The starting design was a 94-residue helical minibinder modelled against the phosphocarrier protein HPr. All structures and effects described here came from computational predictions of the complex, not from measurement.

Target sequence: MEKRYLITSHAGVHARPATILVSSMAPFQAEVSLEYKEKKVNLKSIMGVMSLGIPEGATIKIAADGVDEVQAIEKIDEIIKANELGE

Starting design: SPIFSSPREEYEYYEDLFYNNASTDAELIDVAEGFVDFVEREDGERFRGYADAIRDAARRLKATDPGSDEYADLLDELARLLKDLVGQFGDSLN

Modelled complex:
């Protein structure tokens, strides 16, 4: 299962939103990845996410694969909206 | 702690932890401290400056309110220093 987001946060995906996103995925068994400009990283790694340098205006793709993939994507959607990170 | 047969094997262990496994700020800080100890053992004359900067950032993170803007800035700084050191030390092993 996958979903695309437009990043609208002024600072992009910096330390705070990266930490929130990554830590939220710890309860899920699904493999979760984040892709930006054809670079794919493990969304369960803070360094992986921050290494992409995702700016405001970027389009990202989040994919989850596993038994709880739907719940993982729903959690990501909730976090992105609640933190005004994107749409 | 894992047992390694070479500096390259130990480097790959830390690289994997950074990019696949450190999922909390506390885990990242702990892995960073272990990594700079390793790097300094292998080539402290070249990398002491990086090791000192990373240890300073880690120390300040531990003393800073996780909810503060200062904490977030320090975590960004730590991540940038780590990315640079991982790359430069990795290149030095080739």

Binder F18 and Y19, in helix 1, made backbone hydrogen bonds to target S45 and lay against M47, with Y19 also covering G48. Binder A22, in the next loop, paired its backbone with that of target I46, which also met binder L28 from helix 2. Binder loop residues G67 and S68 held target R16, while helix 4 ran across target A15, M47, M50 and S51. Each step was compared with the parent, the best design up to that point.

The first step was D76→E, in helix 4, where the aspartate hydrogen-bonded to the backbone of target A15 and rested against A15 and M50. For this variant, binding was expected to be about on par with the parent's. The glutamate kept its hold on A15 and traded M50 for target H14, apparently an even exchange. D76 stayed.

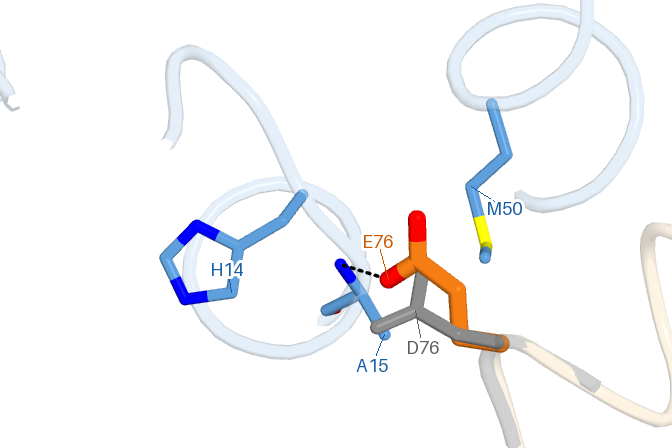
D76→E beside target H14, A15 and M50, with the old side chain in gray, the new one in orange and target residues in blue. Each close-up shows one of several predicted models, with close polar atoms joined by dashes; the discussion ignores those that don't recur across predictions.

D76→L/K83→Y replaced the same aspartate along with a lysine that hydrogen-bonded to the backbone of target S51. The predicted effect on binding was unfavorable. The variant could not be placed reliably on the target. Leucine cannot form the aspartate's side-chain hydrogen bond, which may have mattered, but the two replacements were not separated.

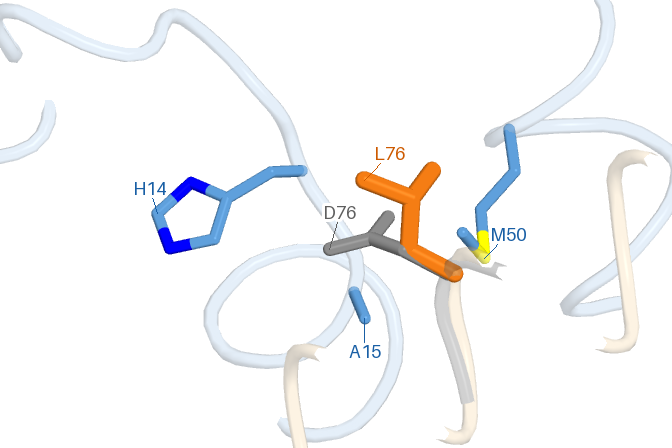
D76→L near target H14, A15 and M50, with the variant superimposed on the parent's pose.

L75→V shortened a helix 4 side chain that lay against target A15. The binder carrying it was predicted to underperform the parent. Its position on the target was uncertain, so new contacts could not be assigned. Valine's shorter reach or lower helix propensity could have been responsible.

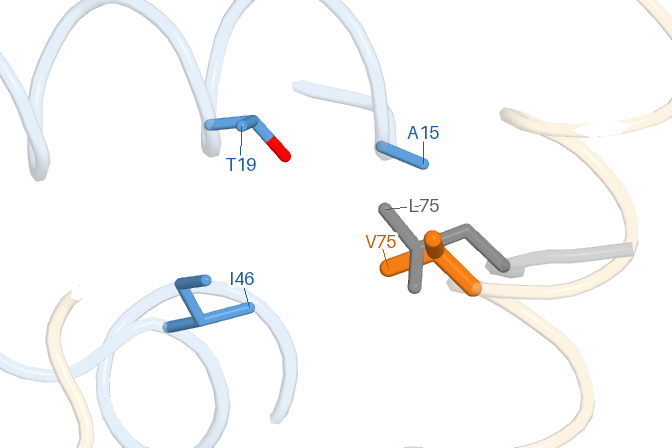
L75→V with target A15, T19 and I46.

A79→V enlarged a helix 4 residue that touched target M50. For this variant, the computed affinity improved, and it became the parent. The valine reached both M47 and M50 of the target, although binder D76 no longer packed against target A15. The added methyl groups probably filled space between the flexible, nonpolar methionines.

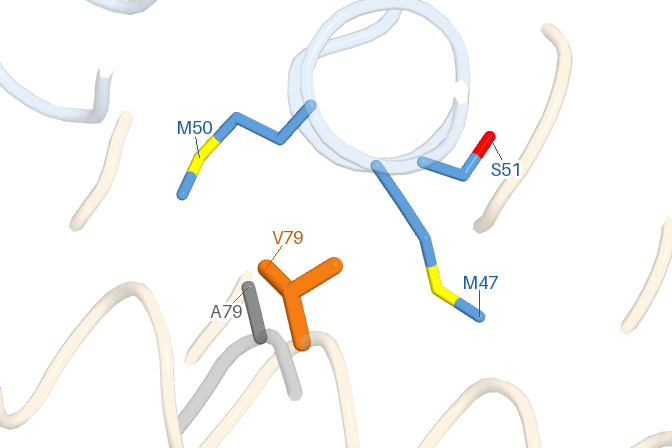
A79→V with target M47, M50 and S51.

G67→D put an acid at a loop position whose backbone hydrogen-bonded to target R16. Binding was expected to be much like the parent's, and the glycine was kept. The aspartate only grazed R16, and the backbone bond was gone. Loose attraction between the opposite charges may have offset that loss.

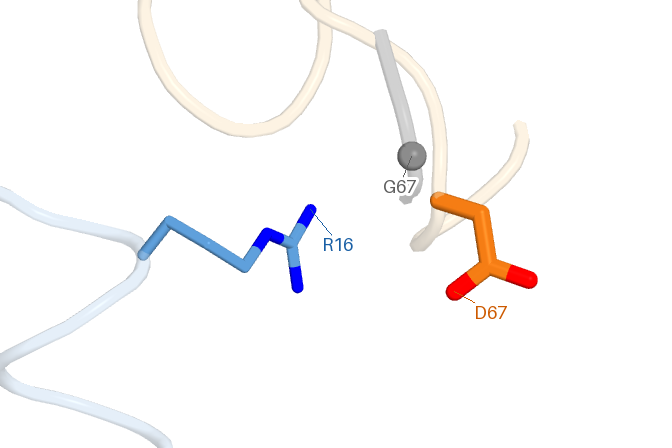
G67→D with target R16.

G67→E/L82→M changed that glycine again, together with a helix 4 leucine resting on target M47. The prediction for binding was strongly unfavorable, and no dependable arrangement of the complex emerged. A disturbed loop near target R16 and a poorer fit against M47 were both possible, and neither replacement could be singled out.

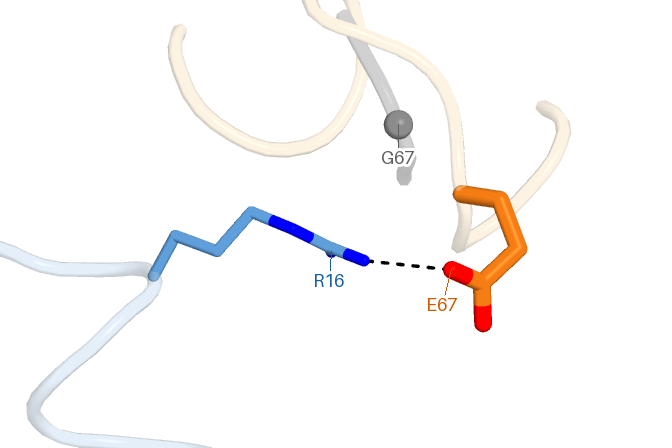
G67→E with target R16.

S68→F altered the next loop residue, which also bonded to target R16 through its backbone. This binder roughly matched the parent in modelled binding and was not carried forward. The phenylalanine kept the backbone bond and added no contact, suggesting that the side chain mattered little there.

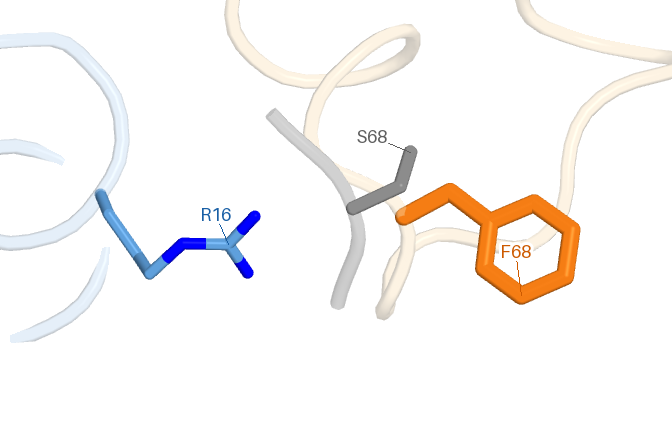
S68→F with target R16.

S23→D/T24→M lay in the loop after helix 1. Binder S23 lightly touched target V22, S23, A26, K44 and I46, and binder T24 brushed target I46. For this variant, the predicted affinity declined sharply. The binding geometry was unresolved. Added charge or bulk may have displaced the loop beside the backbone pairing of binder A22 with target I46.

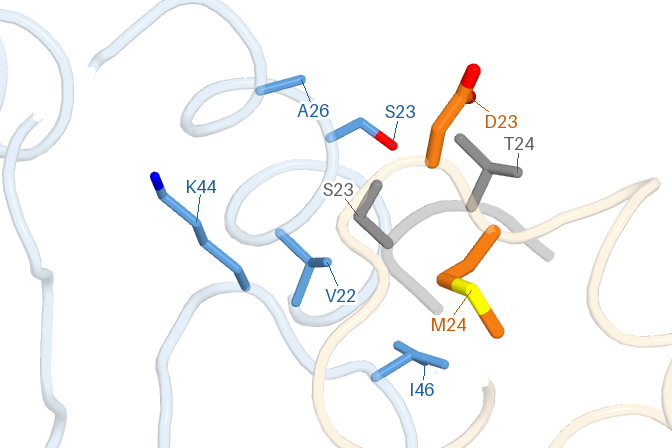
Binder S23→D/T24→M with target V22, S23, A26, K44 and I46.

F18→K/A22→S replaced the phenylalanine that contacted target S45 and M47 and the alanine paired with target I46. Binding was expected to be far weaker than the parent's. No trustworthy placement was obtained. Exchanging an aromatic ring for a charge next to M47 was a plausible cause, though a contribution from the serine could not be excluded.

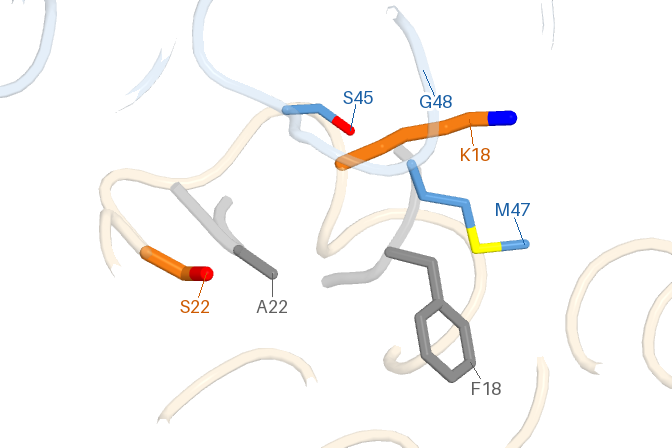
F18→K/A22→S near target S45, M47 and G48, with the variant superimposed on the parent's pose.

L82→V trimmed the leucine on target M47. Its computed effect on binding was neutral, and L82 remained. The valine still reached M47, while a hydrogen bond from binder N20 to target N42 disappeared elsewhere. A smaller aliphatic side chain appeared sufficient at this position.

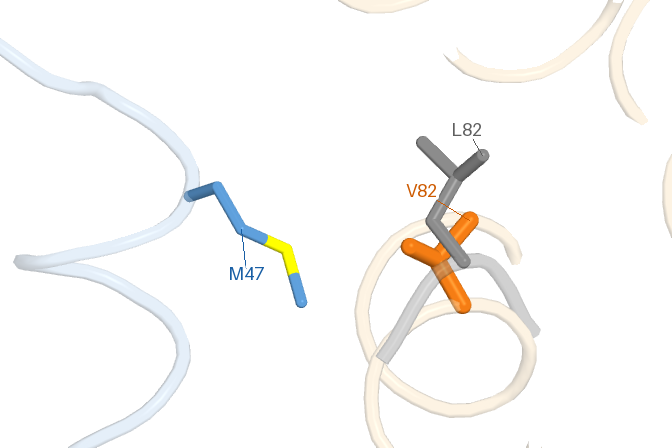
L82→V with target M47.

N21→W/V79→W placed tryptophans at the end of helix 1, where the asparagine skimmed target K44, and at the valine lying against target M47 and M50. The resulting binder was predicted to underperform the parent by a wide margin. It had no well-defined position on the target. An indole may have been too large for the space beside the methionines, but the effect of N21→W alone was unknown.

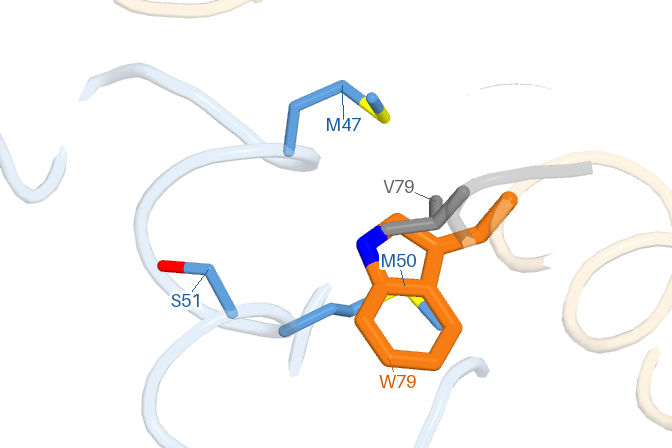
V79→W with target M47, M50 and S51.

V79→F/L82→M changed two helix 4 residues that shared target M47, with the valine also touching M50. The modelled affinity fell steeply, and the complex was again too uncertain to yield contacts. Crowding by a ring at binder position 79 would fit this step and the previous one. However, L82→M had also appeared in an earlier poor variant, so the cause remained ambiguous.

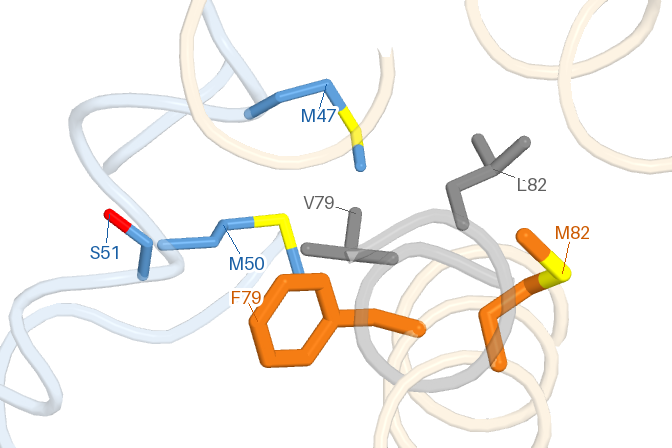
V79→F/L82→M with target M47, M50 and S51.

S23→W enlarged only the binder's loop serine, which made glancing contact with target residues including V22, K44 and I46. Binding was expected to be much weaker than the parent's. The tryptophan merely brushed target V22, K44 and S45. Meanwhile, binder A22 lost its backbone pairing with target I46, binder N20 its bond to target N42, and binder Y19 its contact with target G48. The bulky ring probably pushed this whole segment away.

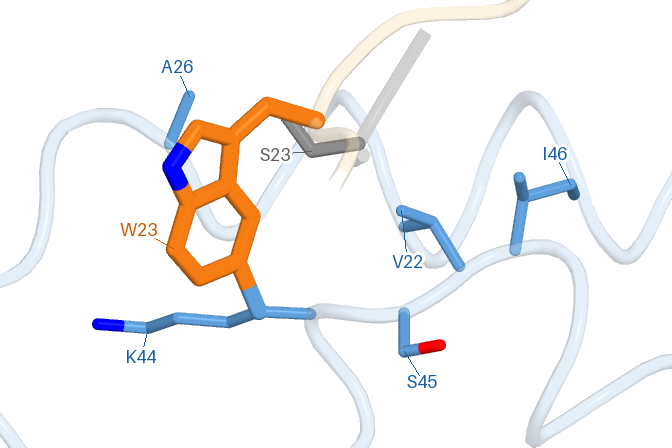
Binder S23→W with target V22, A26, K44, S45 and I46.

D25→P/D76→E replaced an aspartate at the start of helix 2, in faint contact with target I46, and the helix 4 aspartate, which by then packed only against target M50. The predicted effect on binding was strongly favorable, and the variant became the parent, with V79 retained. The proline settled against target T19 and I46, while the glutamate hydrogen-bonded to the backbone of target A15 and lay against A15 and M50. Binder D69 also gained a salt bridge to target R16.

Proline suits the first turn of a helix and offers isoleucine a nonpolar partner, and the longer acid may have reached A15 more easily. D76→E alone had been neutral, which pointed toward the proline or the combination. That comparison predated V79, however, so the credit could not be firmly divided.

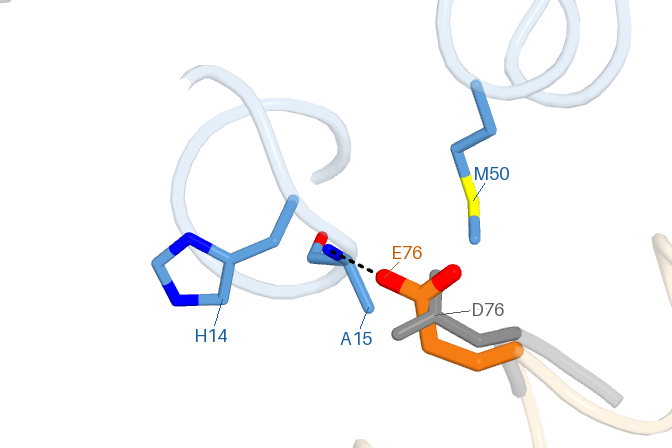
D76→E with target H14, A15 and M50.

K83→H replaced the lysine that lay against target S51 and bonded to its backbone. This binder approximately matched the parent in predicted binding, and K83 was kept. The histidine still touched S51 but made no hydrogen bond, suggesting that the bond contributed little on balance.

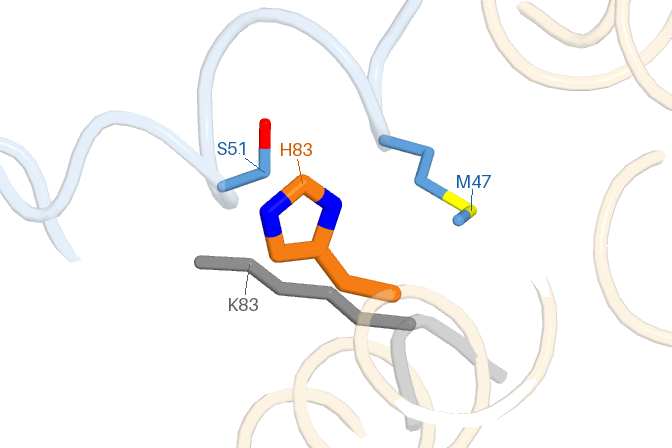
K83→H with target M47 and S51.

N21→I put a nonpolar side chain in place of the asparagine that skimmed target K44. The computed affinity improved, and this variant became the parent. The isoleucine touched K44 just as lightly, and the only new feature was the approach of binder K83 to the like-charged target K39. The contacts therefore did not explain the gain.

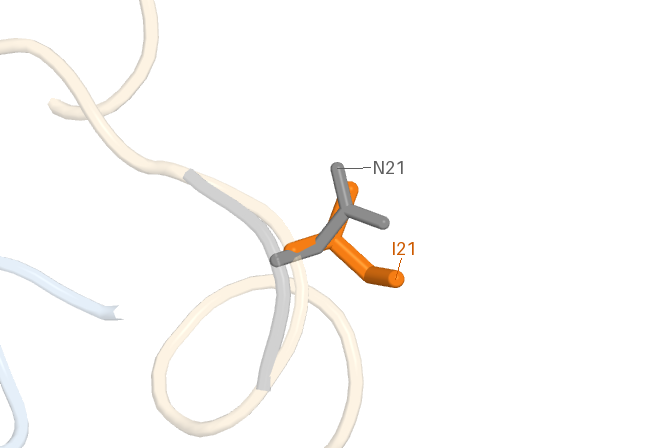
N21→I, with no target residue near enough to be drawn.

E76→Y replaced the glutamate that lay against target H14, A15 and M50 and bonded to the A15 backbone. Binding was expected to be far weaker than the parent's. The tyrosine touched the same residues but lacked the hydrogen bond. Binder P25 also came away from target I46, and binder L75 from target A15. The ring probably shifted the binder while failing to replace the carboxylate as an acceptor.

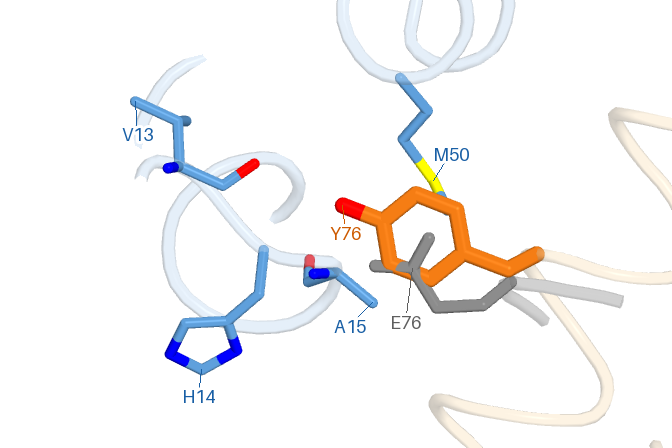
E76→Y with target V13, H14, A15 and M50.

The best design overall carried N21→I/D25→P/D76→E/A79→V. It was predicted to bind far better than the starting design, and its interface was modelled with confidence.

Final design: SPIFSSPREEYEYYEDLFYNIASTPAELIDVAEGFVDFVEREDGERFRGYADAIRDAARRLKATDPGSDEYADLLEELVRLLKDLVGQFGDSLN

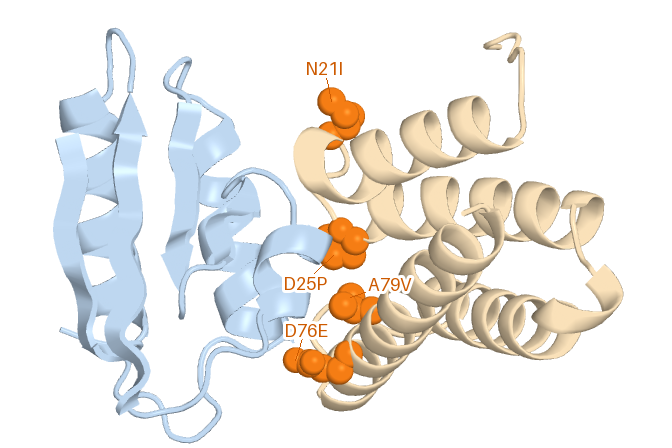
The final complex, with the target in pale blue, the binder in pale orange and side chains that differ from the start as orange spheres.

Taken together, the predictions favored a binder that covered target I46, M47 and M50 with nonpolar side chains and surrounded that patch with hydrogen bonds involving the backbone. On the binder, aromatic F18 and Y19 and aliphatic L28 and L82 enclosed target M47, with valine an acceptable substitute at position 82. Valine was preferred to alanine at 79, and leucine to valine at 75. Proline at 25 was favored together with glutamate at 76, which reached the backbone of target A15, and isoleucine was favored at 21 for reasons that remained unclear. Target R16 was held by the backbone of binder G67 and S68 and by the charge of D69. Binder positions 67, 68 and 83 each tolerated the single replacement tried.

The predictions disfavored large rings at binder positions 23 and 76, where they cost hydrogen bonds to the backbone of target I46 and A15, respectively. Aromatic residues at 79, methionine at 82 and lysine at 18 also looked best avoided, although each was seen only alongside a second replacement.